Researcher: A cysteine, the hallmark residue of the DJ-1/PfpI family, lies in the site on our target, a Bacillus member of that family.

The target sequence is: MKKAYVFLIDGFEEIEAIATIDVLRRAEVETVTVSLDPSRSVKGGHDIVVEADVMFDDADWQEADMLILPGGNVGSKKMLEHQALHKTLTEAANAGKYVAAICAATMTLGKTGLVSGKKATCYPGVEEHLTGADVTAHENVVVDGNIITSRGPATTIPFALKLAELLNGKEKAGAVAKGMLVC

The starting design, a 68-residue minibinder, is: SESEEEVEEDVEFWKSILKNYLARSDLSDDDVLEAFLAFIPSGRMDPRVVRRLEREGREVVRERKRRR

Predicted starting complex, target first:
């Protein structure tokens, strides 16, 4: 079974996190939520509390096929300062794991150098944080190699369905999309 | 709680994001500002940062209109 980590930090975007988790679990991806906070209880930017499955120190990136960063303005700014997360993302991406970010969380992919020389998208206004990326694409979801980026809460469903496709194929992702009434 | 210096840093950080959004968007400056203020300074941001972004964001747009 394919495995994905979804990282949660104080101030995370609830739509982006929960819909991604929900879609991936429907797609039969083992989807593990990882707290970047000192506690497994993580409060989102709009006050929804989620109990994460594991703490960051207990999440071995080598066991995952994909690492996923939900956005959130408060949370994304905190992720920019999380050095251990940056190291984990860099090591995982260099080992060929998928690394995905949405909205303002794409700034962390910029800071780690993971979008340098790649096509990427982001929330409007943060493009210059995606250092070295070609940010001219306005698609809802951009895939370039093992890096996946998207724009904001309203693009979460197509983002999550693309992640499901990358992990478990077009047929599985298509069935999930039909069941969710996307198409 | 954030120090006064931390509040200033946050304001400048997000105001820079607004300026970049204004510079790159096909939307009018008023529409960009409305979208920014509805999305970026949400409920868990320090209230001092929110109030400054609302005030200073409007000032950014007013200055852009005068320079056009």
């Amino acid at each position: 079974m394919k495995k994905a980590y979804v990282f949660l930090i104080d101030g995370f975007e609830e739509i982006e996190a929960i819909a991604t988790i929900d879609v991936l679990r429907r797609a039969e991806v083992e989807t593990v939520t990882v707290s970047l906070d000192p506690s497994r209880s993580v409060k989102g930017g709009h006050d929804i509390v989620v109990e994460a499955d594991v703490m960051f120190d207990d999440a071995d990136w080598q066991e995952a096929d994909m690492l996923i960063l939900p956005g959130g303005n408060v949370g994304s700014k905190k992720m920019l300062e999380h050095q251990a997360l940056h190291k984990t993302l860099t090591e995982a991406a260099n080992a060929g794991k998928y690394v995905a970010a949405i909205c303002a969380a794409t700034m962390t992919l910029g800071k780690t150098g993971l979008v340098s020389g790649k096509k990427a998208t982001c929330y409007p206004g943060v493009e210059e944080h995606l250092t070295g990326a070609d940010v001219t694409a306005h698609e809802n979801v951009v895939v370039d190699g093992n890096i996946i980026t998207s724009r904001g809460p309203a693009t979460t469903i197509p983002f999550a369905l693309k992640l499901a496709e990358l992990l478990n194929g077009k047929e599985k992702a298509g069935a999930v999309a039909k069941g969710m009434l996307v198409c | 709680s954030e120090s006064e210096e931390e509040v200033e840093e946050d304001v400048e950080f997000w105001k820079s994001i607004l300026k970049n959004y204004l510079a790159r968007s096909d939307l009018s400056d008023d529409d960009v500002l409305e979208a920014f203020l509805a999305f970026i300074p949400s409920g868990r941001m320090d209230p001092r940062v929110v109030r400054r972004l609302e005030r200073e964001g409007r000032e950014v747009v007013r200055e852009r209109k005068r320079r056009r």

How do they meet?

Modeller: All the structures and binding effects here are computed, not measured. The binder's first helix lies against the target's Lys77, Leu80, Met107 and the stretch from Pro124 to His129. Its second helix ends near the target's Asn73 and that cysteine, Cys103, and the following loop reaches target residues Asp10 and Lys43 to Asp47.

Researcher: Round 1 is F39W, in the second helix. What happens?

Modeller: Predicted affinity is higher, and this becomes the template. Like the phenylalanine, Trp39 touches the target's Asn73 and Tyr123 and forms a backbone hydrogen bond to Asn73, but it trades Cys103 and Pro153 for Ala104. Binder Ser42 also gains a backbone hydrogen bond to target His46. The broader ring probably fits this surface better.

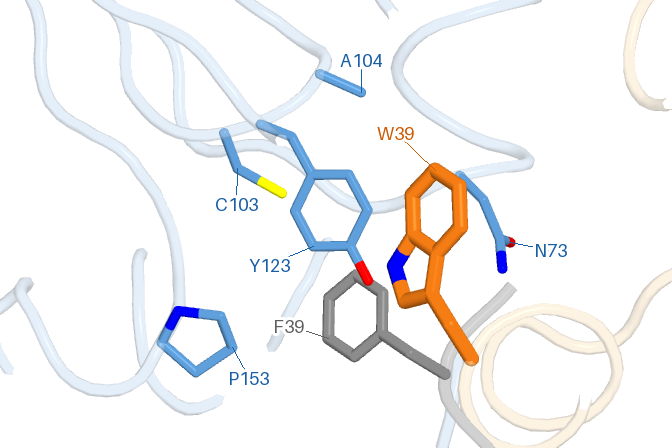
F39W, with the old side chain gray, the new one orange, and target residues Asn73, Cys103, Ala104, Tyr123 and Pro153 blue. Here and below, any dashes link polar atoms that lie close in one sampled model; the text counts only contacts that most of the models share.

Researcher: What about Y21R, in the first helix, in round 2?

Modeller: It is predicted to be tolerated, with no gain, so the template stays. Tyrosine rests on the target's Pro124, and arginine reaches both Pro124 and Gly125. Its long carbon stem may substitute for the ring.

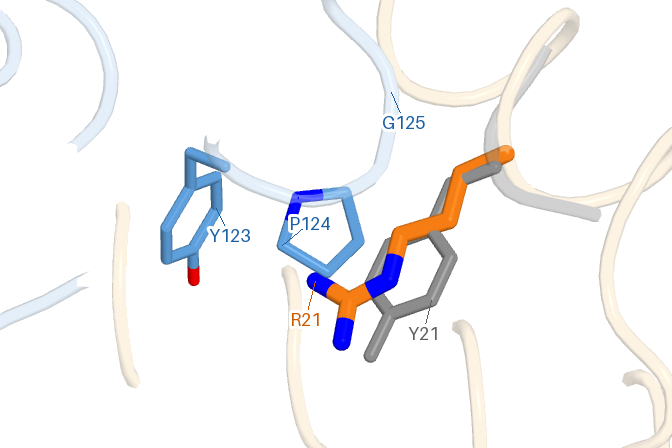
Y21R beside target Tyr123, Pro124 and Gly125.

Researcher: Round 3 is D26Y, in the loop between those helices.

Modeller: That ranks worse. Neither side chain has a lasting contact with the target, although binder Ile40 loses its backbone hydrogen bond to target Asn73. The effect may be indirect, since the local contacts don't explain it.

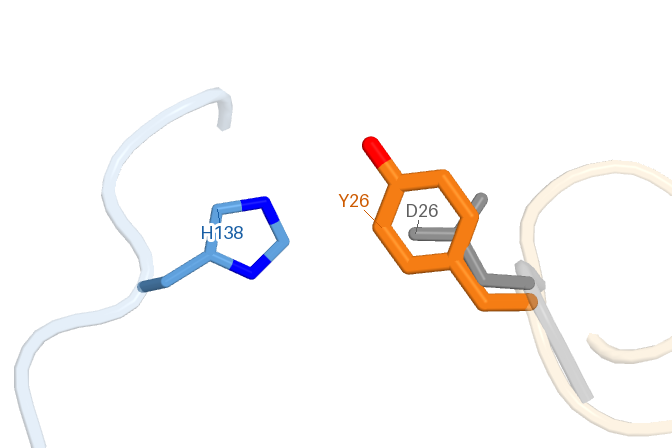
D26Y, shown with target His138.

Researcher: And F13I, in the first helix, in round 4?

Modeller: It is predicted to be severely damaging. Phe13 nestles among the target's Lys77, Leu80, Met107 and His129, whereas the isoleucine variant cannot be placed reliably. A shorter, branched side chain probably fails to fill this largely nonpolar patch.

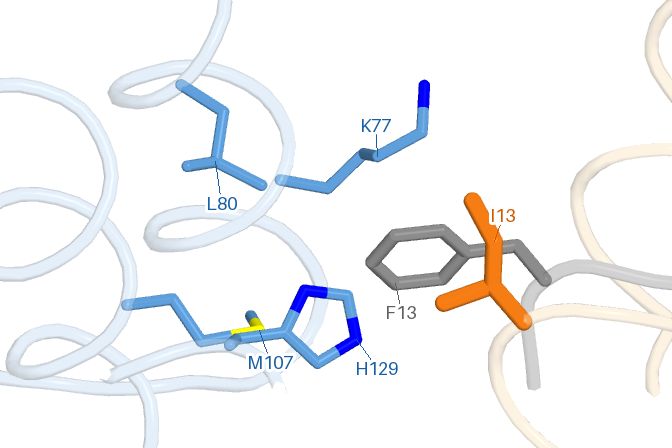
F13I among target Lys77, Leu80, Met107 and His129.

Researcher: Round 5 is G43D, in the loop after the second helix.

Modeller: Predicted affinity is far lower. The glycine only grazes the target's Gly11, Gly45, Asn73 and Val74, while aspartate brings a negative charge close to target Asp47. Binder Arg44 loses its salt bridge to that residue, and binder Ser42 lets go of target His46. Repulsion plausibly unsettles the loop.

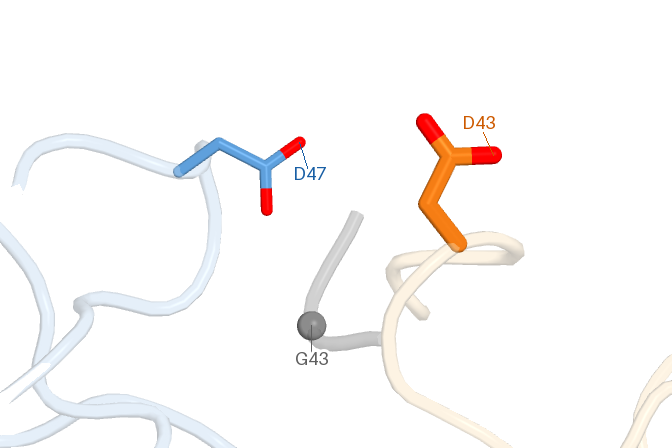
G43D near target Asp47, with the old binder laid onto the new pose.

Researcher: Round 6 combines two loop edits, L27E and R44N.

Modeller: The pair ranks better, and both join Trp39 in the template. Position 27 has no persistent target contact either way. Arg44 forms salt bridges to the target's Asp10 and Asp47; Asn44 instead hydrogen-bonds to Asp10 and lies against Asp10, Gly11 and Val74, keeping a bond to the Lys43 backbone. Binder Ser42 leaves target His46, and both it and binder Gly43 bond to the target's Gly45 backbone. A snugger loop could explain the gain, but neither edit is isolated.

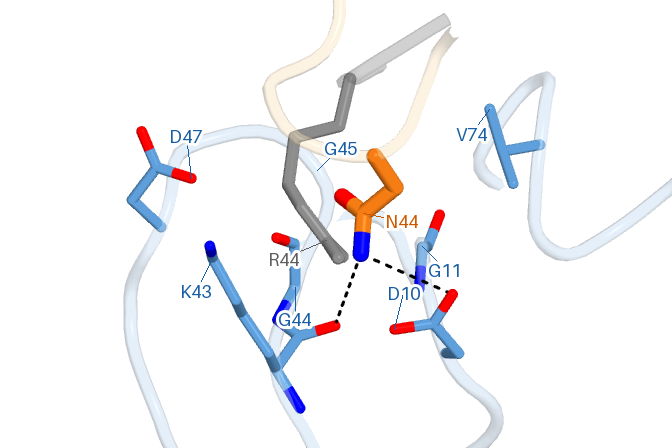
R44N with target Asp10, Gly11, Lys43 to Gly45, Asp47 and Val74.

Researcher: What does F13N do in round 7?

Modeller: It is predicted to destabilize the complex greatly, and no trustworthy arrangement emerges. Small, polar asparagine seems a poor replacement for a ring against the target's Leu80 and Met107.

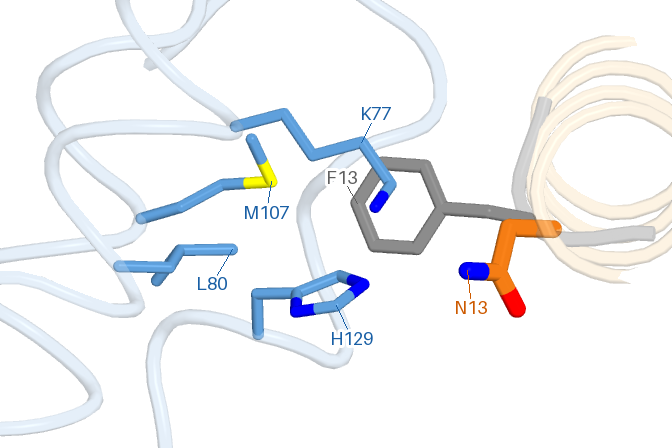
F13N laid onto the earlier design's pose, with target Lys77, Leu80, Met107 and His129.

Researcher: And Y21W in round 8?

Modeller: It ranks about the same and is not kept. The template's tyrosine touches target Pro124 and Gly125, while tryptophan touches Tyr123 and Pro124. The larger ring apparently shifts the contact without improving it.

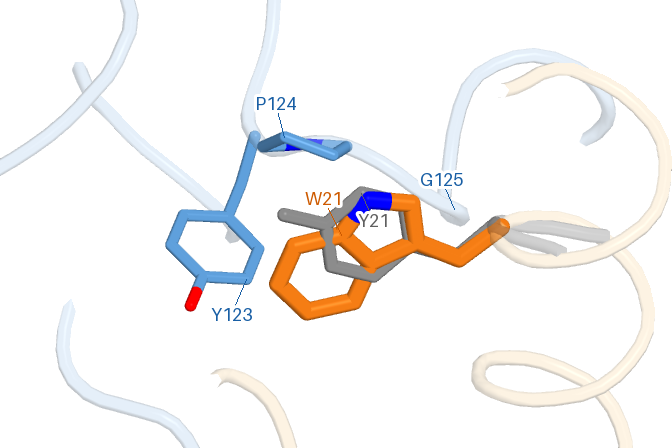
Y21W against target Tyr123, Pro124 and Gly125.

Researcher: Round 9 pairs W14H with Y21F, both in the first helix.

Modeller: Together they are predicted to be very harmful. Trp14 leans on the target's Asn73 and Lys77, whereas histidine offers only a hydrogen bond to Asn73. Phe21 keeps target Pro124 but loses Gly125. Binder Asp10 and Pro41 gain some packing, but Trp39 and Ile40 lose their backbone bonds to target Asn73. Removing the large ring at 14 may loosen that region, though the two edits cannot be separated.

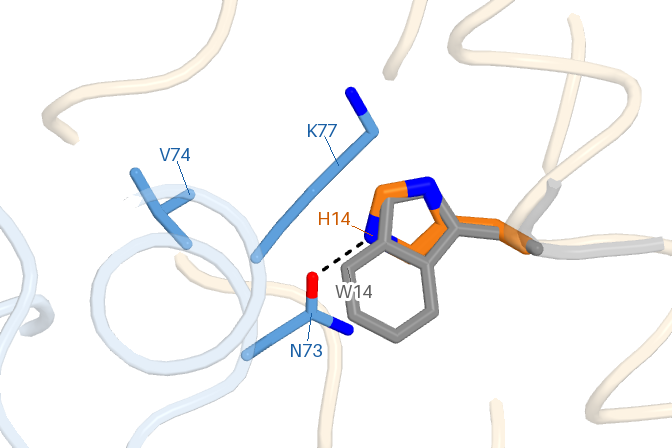
W14H beside target Asn73, Val74 and Lys77.

Researcher: How do Y21W and W39F fare in round 10?

Modeller: Predicted affinity is lower. Trp21 sits as before, while Phe39 returns to the target's Cys103 and Pro153 and stops packing against Asn73 and Ala104. Binder Ser42 and Asn44 also lose hydrogen bonds to the target backbone. Since Y21W alone is neutral, the smaller ring at 39 is the likely cause, in agreement with round 1.

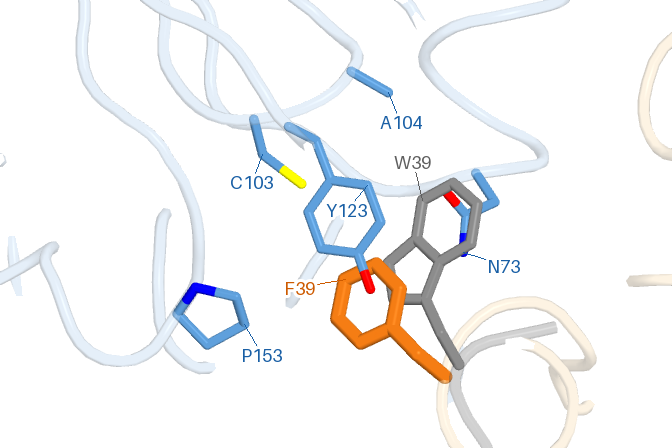
W39F with target Asn73, Cys103, Ala104, Tyr123 and Pro153.

Researcher: Round 11 brings F13W and R24H, in the first helix.

Modeller: This variant ranks worse. Trp13 touches the same target residues as Phe13, but His24 loses the arginine's packing and salt bridge with target Glu127. The missing charge pair is a plausible cause, although the bulkier ring could also contribute.

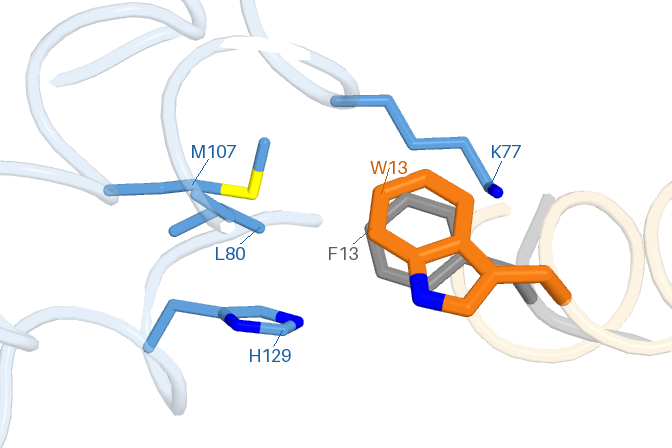
F13W among target Lys77, Leu80, Met107 and His129.

Researcher: And F13A with the loop edit S42Q, in round 12?

Modeller: They rank far worse, with no dependable placement of the binder. Alanine removes the ring that covers target Leu80 and Met107, and glutamine replaces the serine bonded to target Gly45. The result resembles the other losses of the ring at 13, but S42Q may share the blame.

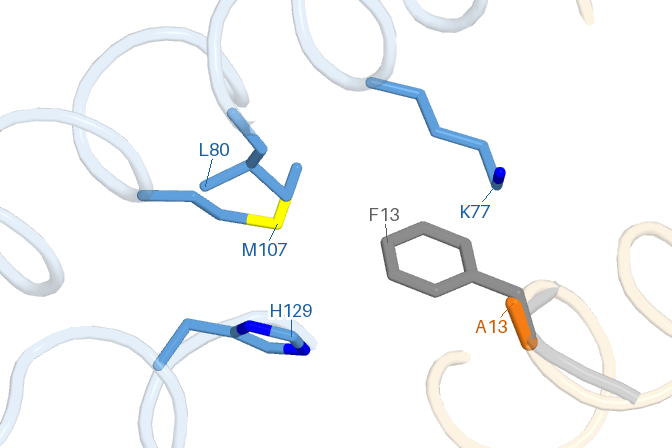
F13A laid onto the earlier design's pose, with target Lys77, Leu80, Met107 and His129.

Researcher: Round 13 is S42E alone.

Modeller: It is predicted to be harmless but no better, so serine stays. Glutamate exchanges the hydrogen bond to the target's Gly45 backbone for bonds to the backbone of Asn73 and Val74, while binder Asn44 loses part of its hold. The gains and losses seem to cancel.

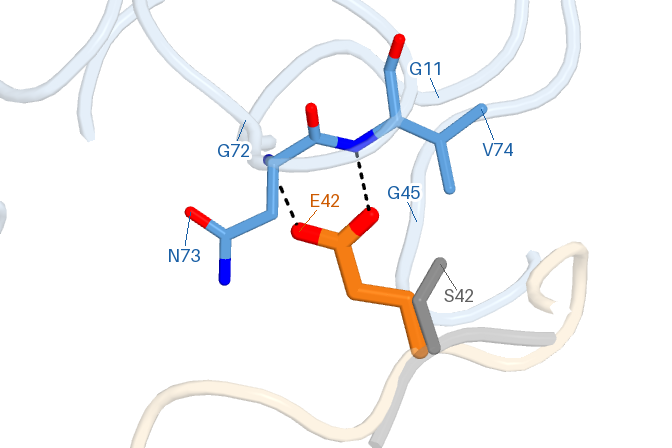
S42E with target Gly11, Gly45, Gly72, Asn73 and Val74.

Researcher: Round 14 edits both helices, with N20R and A35R.

Modeller: The pair is predicted to destabilize the complex. Asn20 hydrogen-bonds to the target's Glu127 and Gly125 backbone; arginine replaces these bonds with a salt bridge to Glu128. Position 35 only brushes target Tyr123 either way, and binder Ser42 and Asn44 lose some packing. The new salt bridge may not repay those losses, but neither edit is tested alone.

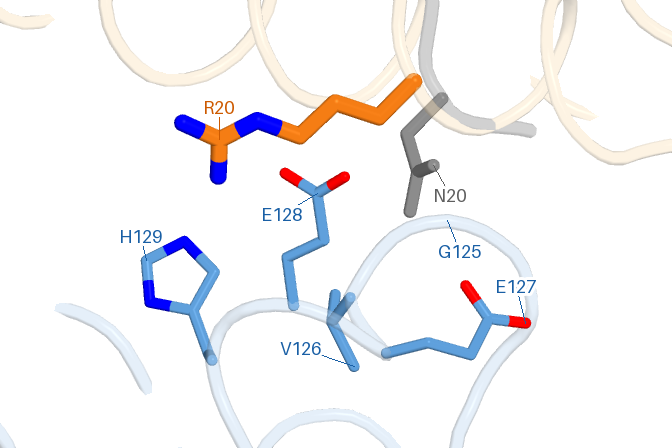
N20R beside the target stretch from Gly125 to His129.

Researcher: What about I17L and R24M, in the first helix, in round 15?

Modeller: Predicted affinity is much lower. Ile17 covers the target's Gly125 and Val126, but leucine reaches only Val126. Met24 still touches target Glu127 yet, being uncharged, cannot form the salt bridge. Poorer shape, lost charge or both could be responsible.

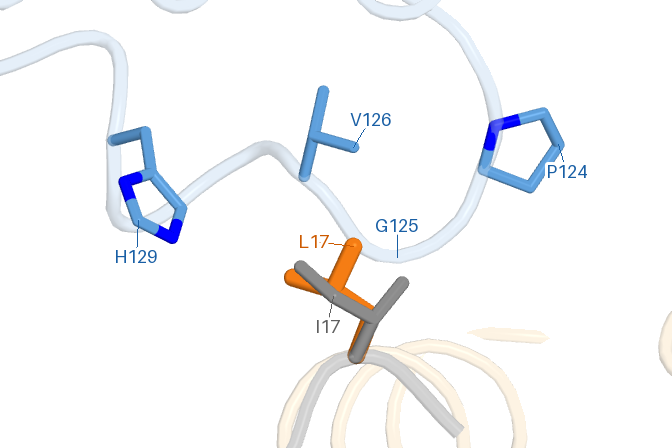
I17L with target Pro124, Gly125, Val126 and His129.

Researcher: Round 16 combines I40T, ending the second helix, with N44S.

Modeller: That is predicted to be damaging. Thr40 keeps the backbone bond to target Asn73. Ser44 loses the asparagine's hydrogen bonds to target Asp10 and Lys43 and only skims the surface, and binder Ser42 loses its bond to target Gly45. Serine may be too short, though a cost from threonine cannot be excluded.

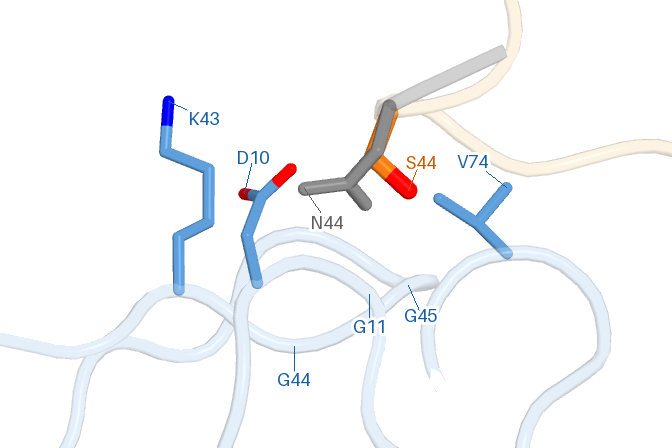
N44S with target Asp10, Gly11, Lys43 to Gly45 and Val74.

Researcher: And Y21R with V32N, in round 17?

Modeller: Predicted affinity is essentially unchanged, and the template stays. Arg21 keeps the contact with target Pro124, drops Gly125 and hydrogen-bonds to Tyr123. Position 32, in the second helix, makes no stable target contact with either side chain, which may explain its tolerance.

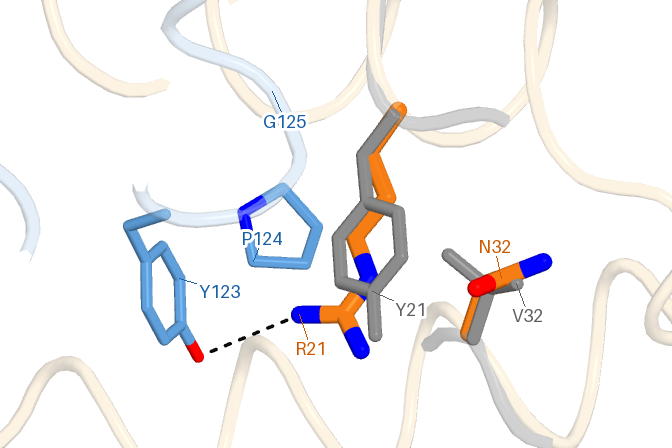
Y21R and V32N, shown with target Tyr123, Pro124 and Gly125.

Researcher: Which design is best overall?

Modeller: The round 6 template, carrying L27E, F39W and R44N. It ranks far better than the start, and its interface is predicted with confidence.

Its sequence is: SESEEEVEEDVEFWKSILKNYLARSDESDDDVLEAFLAWIPSGNMDPRVVRRLEREGREVVRERKRRR

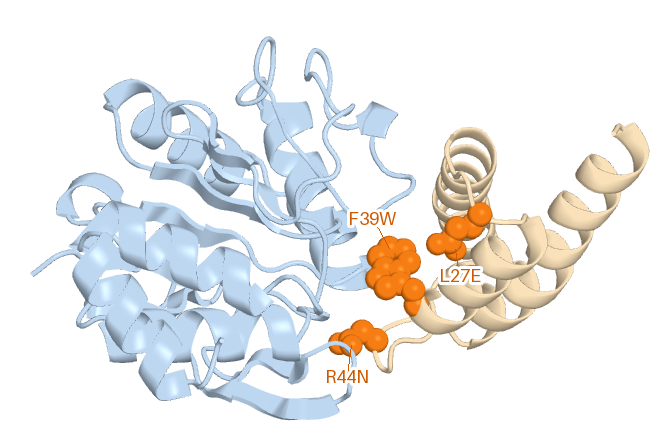
The final complex, with the target pale blue, the binder pale orange and the side chains that differ from the start as orange spheres.

Researcher: So what does this target want from a binder?

Modeller: The predictions most clearly favor two aromatic anchors: Phe13 against the target's Lys77, Leu80, Met107 and His129, and Trp39 against its Asn73, Ala104 and Tyr123. Paired edits suggest, less directly, keeping binder Trp14 near target Asn73, branched Ile17 and hydrogen-bonding Asn20 at target Gly125, and positive Arg24 opposite target Glu127.

In the binder's loop, the predictions favor Gly43 and, with the same caution about pairs, Asn44, a compact polar side chain that reaches target Asp10. Binder position 21 accepts tyrosine, tryptophan or arginine, and 42 accepts serine or glutamate. The changes to avoid are smaller, nonaromatic side chains at 13, a negative charge at 43 beside target Asp47, and edits that disturb the binder's backbone hydrogen bonds to target Asn73.